# Reshaping a minibinder against an Actinomycetota transcriptional regulator

The target was a DNA-binding transcriptional regulator from Actinomycetota.

Target sequence: MDDAYRSDWWTPELQDLLETIVRLRSPEEARRFFRDLCTPSELEAMAHRWEVVKLLEEGLPYLEIAQRAQASTATVTRVAHWLRRGEGGYRLALDRRKRRPAPSA

Starting binder sequence: SNEIEDIYRRTQSLLQDLADRVIEAEEANAAGDGDGDGDLEALIEALAELMVENQAIYRRYLAENAQ

The two are predicted to dock like this:
């Protein structure tokens, strides 16, 4: 019927936030919004997790991933879990990066 | 196919599957009573360390046998 049977982590406030995020039109707008919303430490953690996702897709060794992403091997393992068994959000984002057309004449 | 490579791959797969199940149990506990259990975090850390160590051993084997 609607989203009523979603888990307790999914709230109207979170939905409103996500709808606002998808209306941002550029990396510059996203940078401004996320810097207002998040601490530098929170942004850094999110960026490190995204780097782990990309390095996992490349098939690099976990220790090398941890070192390059400045994350623990436990973090690499947790991100790998979410990539394998999560909501599919990481897979969706990875696929969209691959299908972005190159600039052409 | 190489017996050592097969054991390596199956071990990594098992360790990751175990880590997945521990993380799922951790998520279910957080949704429940939320007593908090450091044993699950320690287990995830131990599984991650084993995967790193197993891979390091295998990569050393490959390097020694590429000469």

All structures and shifts in binding described here were computed, and none was checked by experiment.

## The Tyr62 patch and the arginines

The first mutant combined Met51→Ile and Gln55→Glu in the binder's second helix, and was predicted to bind the target better. Met51 had rested against the target's Tyr62 and Thr77, whereas Ile51 kept only Tyr62. Glu55 preserved the glutamine's contact with target Pro61 and its hydrogen bond to the Tyr62 backbone, and added packing against Tyr62. Elsewhere, binder Ile44 settled against target Arg78. A snugger fit around the tyrosine may explain the gain, though neither substitution can be credited alone. Both were carried forward.

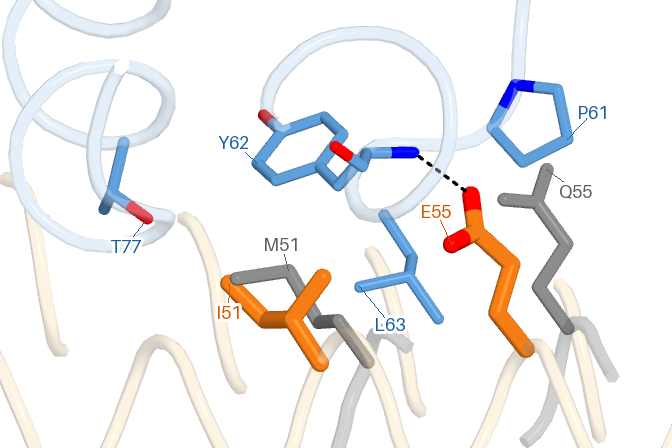
Met51→Ile and Gln55→Glu, with old side chains in gray, new ones in orange, and the target's Pro61, Tyr62, Leu63 and Thr77 in blue. The close-ups each come from a single predicted structure, whose polar contacts are dashed; the discussion ignores those that don't recur across predictions.

With Asp17→Leu in the first helix and Ile44→Met in the second, the binder's hold was expected to loosen sharply. Asp17 had formed a salt bridge with target Arg84, while leucine found no lasting partner. Met44 stayed on target Arg78 and also reached Thr77, and binder Ala48 picked up target Ala74. The extra packing evidently did not compensate, but the cost could have come from the lost charge, the longer methionine or both. The pair was dropped.

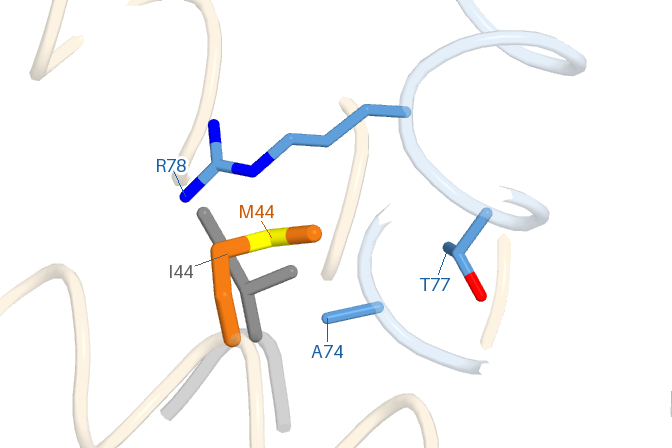
Ile44→Met beside the target's Ala74, Thr77 and Arg78.

Swapped into the best design so far, Asp20→Ser left predicted binding about the same and was not kept. This first-helix serine still hydrogen-bonded to target His81 and lay against His81 and Arg85, but gave up the aspartate's salt bridges to Arg84 and Arg85. Binder Asp17 gained a bridge to Arg85, so a neighboring acid may have covered part of the loss.

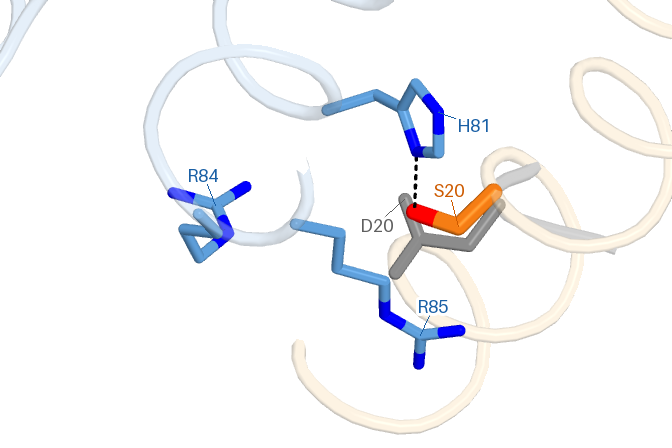
Asp20→Ser with the target's His81, Arg84 and Arg85.

The Gln16→Phe mutant's computed affinity sank below that of the best design so far. From the first helix, glutamine had hydrogen-bonded to target Tyr62 and leaned on Arg84. Phenylalanine merely lay against Tyr62, and the bridge from binder Asp17 to Arg84 disappeared too. A ring with no polar group seems a poor trade for a hydrogen bond here, and Gln16 stayed.

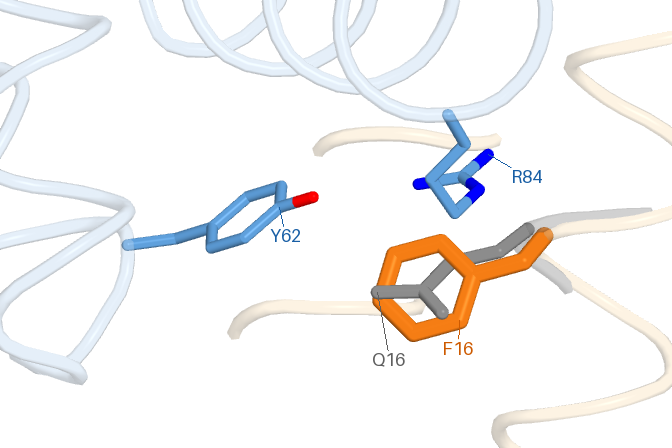
Gln16→Phe with the target's Tyr62 and Arg84.

## Around Arg78 and the rim

Ile23→Asn, in the first helix, made the binder a much poorer partner in the predictions. Isoleucine had nestled against the target's Arg78 and His81. Asparagine kept His81 but exchanged the Arg78 packing for a hydrogen bond, while binder Ile44 gained a contact with target Ala74. Arginine has a long hydrocarbon stem beneath its charged tip, and covering it may matter more than adding a polar bond. The substitution was discarded.

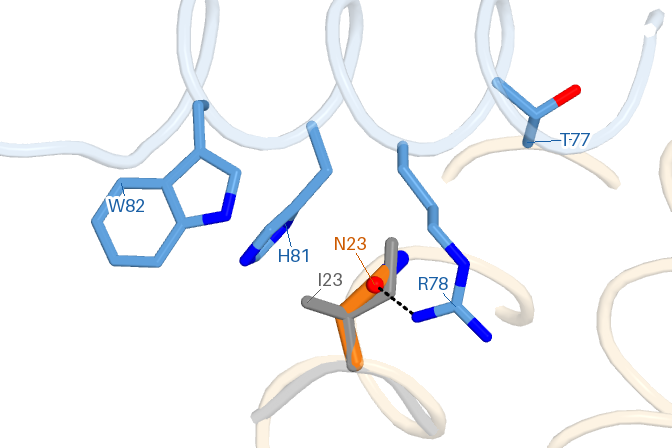
Ile23→Asn among the target's Thr77, Arg78, His81 and Trp82.

Once Glu41→Ser and Ile44→Leu were present in the second helix, the modelled grip loosened. Glu41's salt bridge to target Arg78 gave way to a glancing contact from serine, while Leu44 met Arg78 as isoleucine had. Binder Asp20 also lost its bridge to target Arg85. The missing charge pairs are a plausible cause, although leucine's different shape cannot be excluded. Neither substitution was kept.

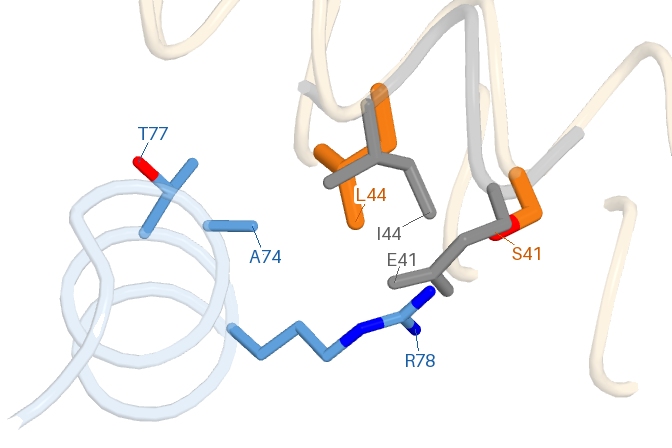
Glu41→Ser and Ile44→Leu near the target's Ala74, Thr77 and Arg78.

Introducing Glu45→Ile into the second helix did not appreciably alter predicted binding. Both side chains only grazed target Ala74, so the added hydrophobic surface probably had little to bury itself against. Glu45 remained.

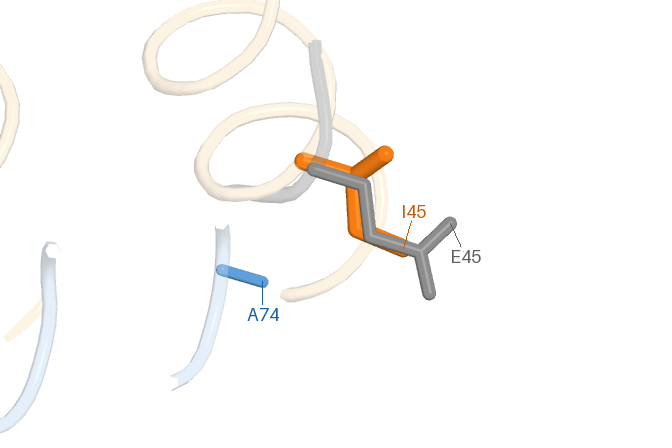
Glu45→Ile next to the target's Ala74.

The Ala31→Ser mutant's expected affinity stayed level with the best design so far. Alanine, in the first helix, had no consistent contact with the target, and serine just brushed its loop residue Asp8. Binder Gln16 lost its hydrogen bond to target Tyr62, and binder Asp17 its bridge to target Arg84. The contacts do not explain why those losses cost so little. Ala31 was retained.

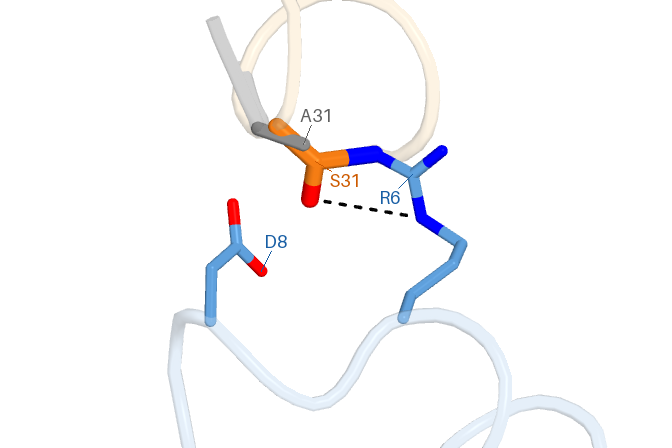
Ala31→Ser with the target's Arg6 and Asp8.

Glu45→Lys gave a binder predicted to bind much as before, and was left out. Like glutamate, lysine scarcely reached target Ala74. Indifference to a full charge reversal suggests that this position sat outside the working interface.

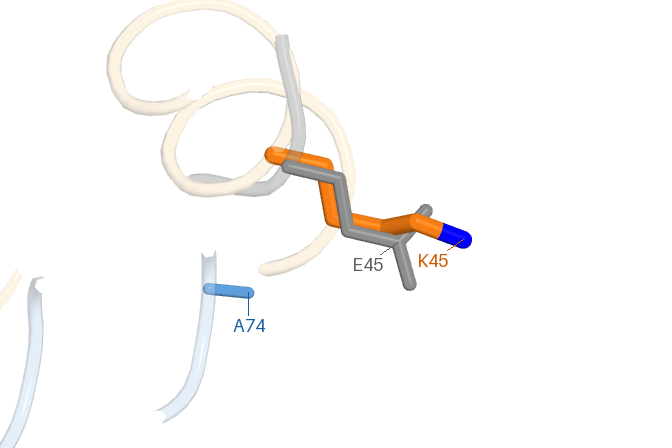
Glu45→Lys next to the target's Ala74.

## Along the helix bearing His81

With Ile23→Gln in place, the binder's computed hold was essentially unchanged. Glutamine hydrogen-bonded to target Arg78, as asparagine had, but also preserved isoleucine's packing against both Arg78 and His81. Its one extra methylene apparently supplied the reach that asparagine lacked, which suggests that polarity was acceptable here as long as the packing survived. With no gain on offer, Ile23 stayed.

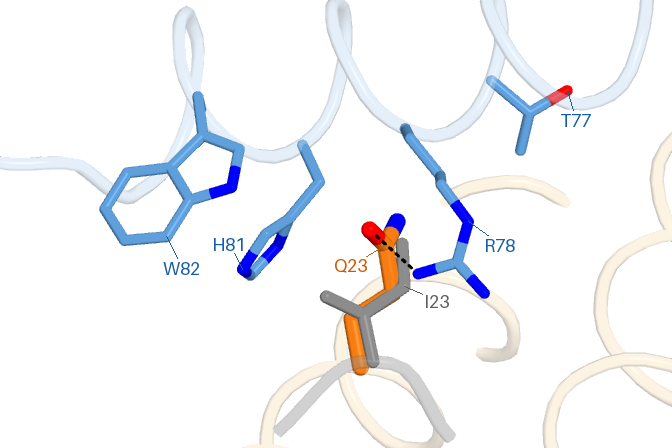
Ile23→Gln among the target's Thr77, Arg78, His81 and Trp82.

Added together to the best design so far, Asp20→Asn and Ala48→Ser made no clear difference to predicted binding. Asn20 kept the hydrogen bond to target His81 and the contacts with His81 and Arg85, but a neutral amide cannot form salt bridges. On the second helix, Ser48 stayed against target Thr73 and added a hydrogen bond to Thr77. The effects may have cancelled, or both may have been small. Neither substitution was adopted.

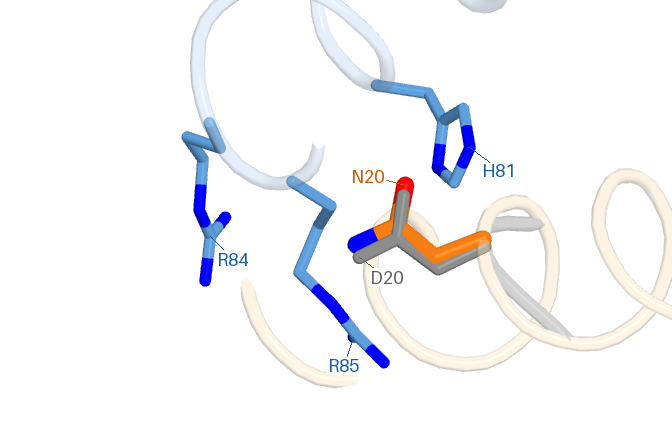
Asp20→Asn with the target's His81, Arg84 and Arg85.

For the Glu27→Gln mutant, modelled affinity remained about level. Either side chain lay against target Trp82 from the first helix, so this contact probably depended more on shape than on charge. The bridge between binder Asp17 and target Arg84 again vanished without an evident penalty. The design kept Glu27.

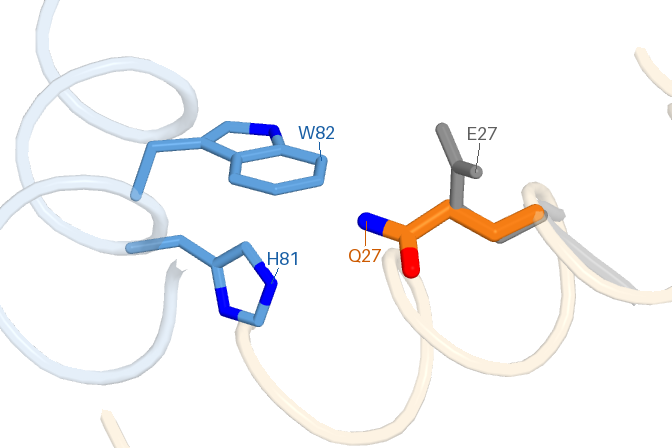
Glu27→Gln beside the target's His81 and Trp82.

Glu24→Lys and Glu45→Leu together were predicted to make binding worse. In the first helix, Glu24 had touched target His81 and paired with Arg85. Lysine made no stable contact, although binder Asp17 picked up a bridge to Arg85. Leu45 only skimmed target Ala74. Given the earlier tolerance at position 45, the likelier cause was the lysine, a positive charge facing an arginine-rich surface, but it was never tested alone. Both were set aside.

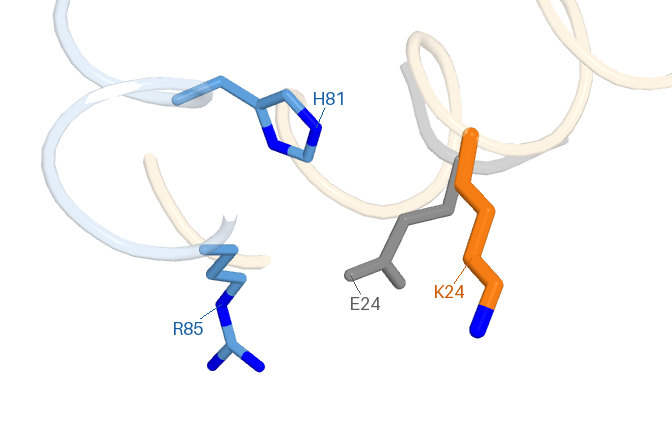
Glu24→Lys with the target's His81 and Arg85.

Placed in the best design so far, Ala48→Val impaired computed binding. Alanine had touched only target Thr73, whereas valine reached Thr73, Ala74 and Thr77. Meanwhile, binder Asp20 lost its bridge to target Arg85. Since the smaller serine had been tolerated in a double mutant, branched valine may have crowded a close approach between the helices. Ala48 stayed.

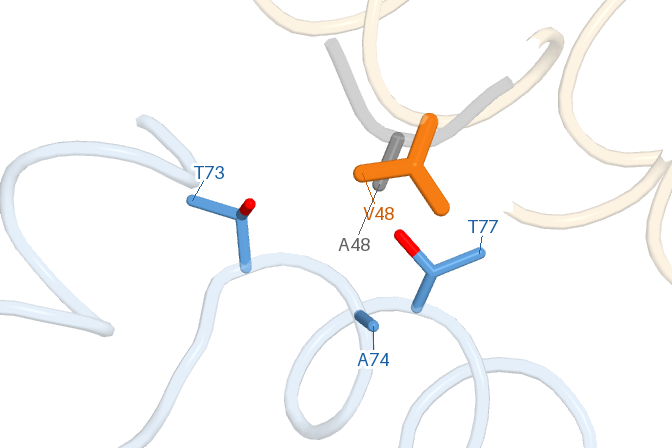
Ala48→Val against the target's Thr73, Ala74 and Thr77.

## Tyr62 and the polar face

The Gln12→His mutant's predicted affinity rose above that of the best design so far. Glutamine, in the first helix, had made no persistent contact with the target, but histidine settled against its Tyr62. The flat imidazole ring plausibly helped enclose a tyrosine already met by binder Gln16, Ile51 and Glu55. His12 was carried forward alongside Ile51 and Glu55.

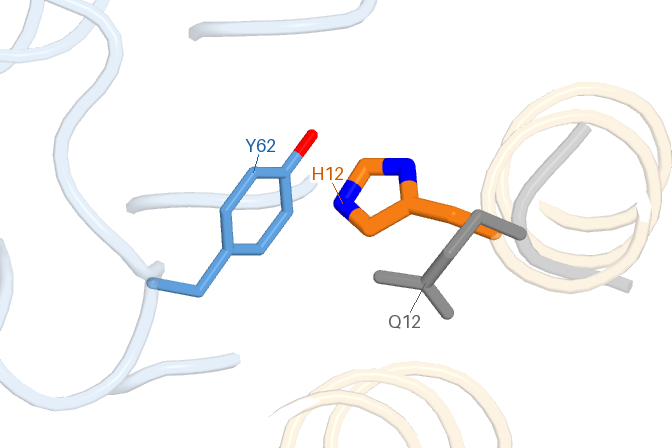
Gln12→His beside the target's Tyr62.

His12→Leu combined with Ile51→Leu made the binder bind less well, according to the prediction. Leu12 lost touch with target Tyr62, while Leu51 still reached it. Binder Gln16 lost its hydrogen bond to Tyr62, along with one it had been making to the backbone of target Thr77, and binder Asp17 parted from target Arg84. The arrangement around the tyrosine seems to have been disturbed, though either substitution could have been responsible. Both were rejected.

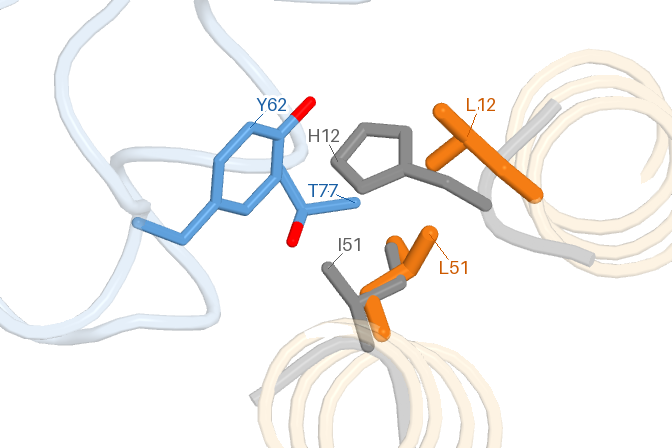
His12→Leu and Ile51→Leu with the target's Tyr62 and Thr77.

When Glu24→Asp and Glu26→Thr were both present in the first helix, the binder's hold was expected to weaken greatly. Glu24, which in this design only rested on target His81, became an aspartate that hydrogen-bonded to it. Glu26 had formed a salt bridge with target Arg78, which the short, neutral threonine hardly reached. This echoed the mutant that lost Glu41 and suggests that Arg78 favors acidic partners, but shortening residue 24 may also have hurt. Both glutamates stayed.

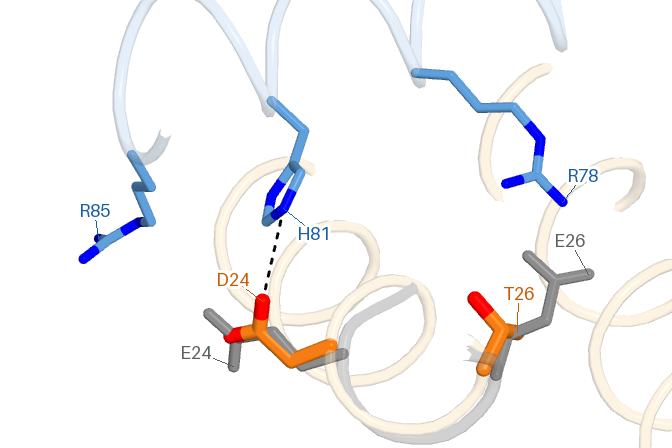
Glu24→Asp and Glu26→Thr with the target's Arg78, His81 and Arg85.

Swapping in Gln16→Glu and Arg59→Leu left modelled binding roughly where it was. Glu16 kept the hydrogen bond to target Tyr62 and the contact with Arg84, gained a salt bridge to Arg84, and lost the bond to the Thr77 backbone. Binder Asp17 gave up its own bridge to that arginine, and binder His12 slipped off the tyrosine. On the second helix, Leu59 lay against target Pro61 as arginine had. Gains and losses may have balanced, and the pair was not kept.

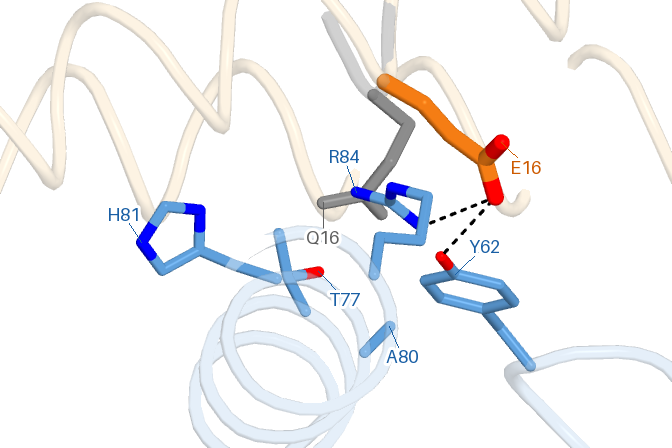
Gln16→Glu among the target's Tyr62, Thr77, Ala80, His81 and Arg84.

The Ile51→Val mutant's computed affinity fell below that of the best design so far. Both residues sat against target Tyr62, so the contacts alone do not explain the drop. Valine is one carbon smaller and may have filled the space less completely. Ile51 was retained.

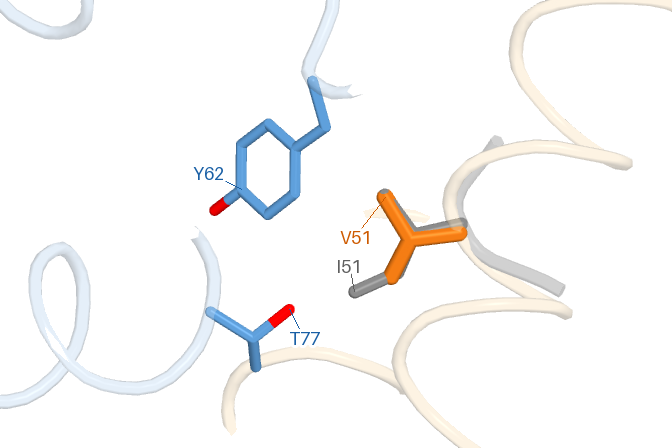
Ile51→Val with the target's Tyr62 and Thr77.

## The interface as a whole

The best design overall carried Gln12→His, Met51→Ile and Gln55→Glu. It was predicted to bind far better than the starting design, and its interface was modelled with confidence.

Final binder sequence: SNEIEDIYRRTHSLLQDLADRVIEAEEANAAGDGDGDGDLEALIEALAELIVENEAIYRRYLAENAQ

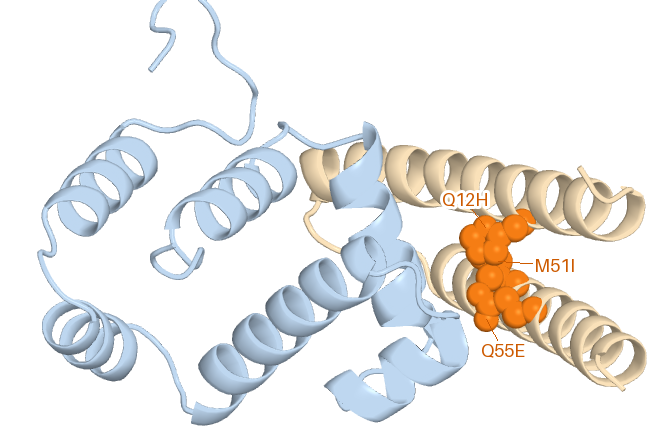
The final complex, with the target in pale blue, the binder in pale orange, and the substituted His12, Ile51 and Glu55 side chains as orange spheres.

The predictions favored a binder that surrounds the target's Tyr62: histidine at position 12, a hydrogen-bonding side chain at 16, isoleucine rather than valine at 51, and glutamate at 55, whose benefit was seen only together with Ile51. Nearby, binder Val52 covered target Leu63 and Thr73, and binder Arg59 met target Pro61.

Around the target's Arg78, they favored a side chain at binder position 23 able to pack against both Arg78 and His81, such as isoleucine or glutamine. Double mutants also pointed, less directly, to keeping Ile44 and the acids at 26 and 41, along with those at 17 and 24 facing the target's His81, Arg84 and Arg85. Binder position 20 accepted neutral residues that still hydrogen-bonded to His81, position 27 did not need its charge, and 31 and 45 tolerated what was tried.

The choices to avoid, by these predictions, were phenylalanine at 16, the short asparagine at 23, valine in place of a small residue at 48, and probably a positive charge at 24.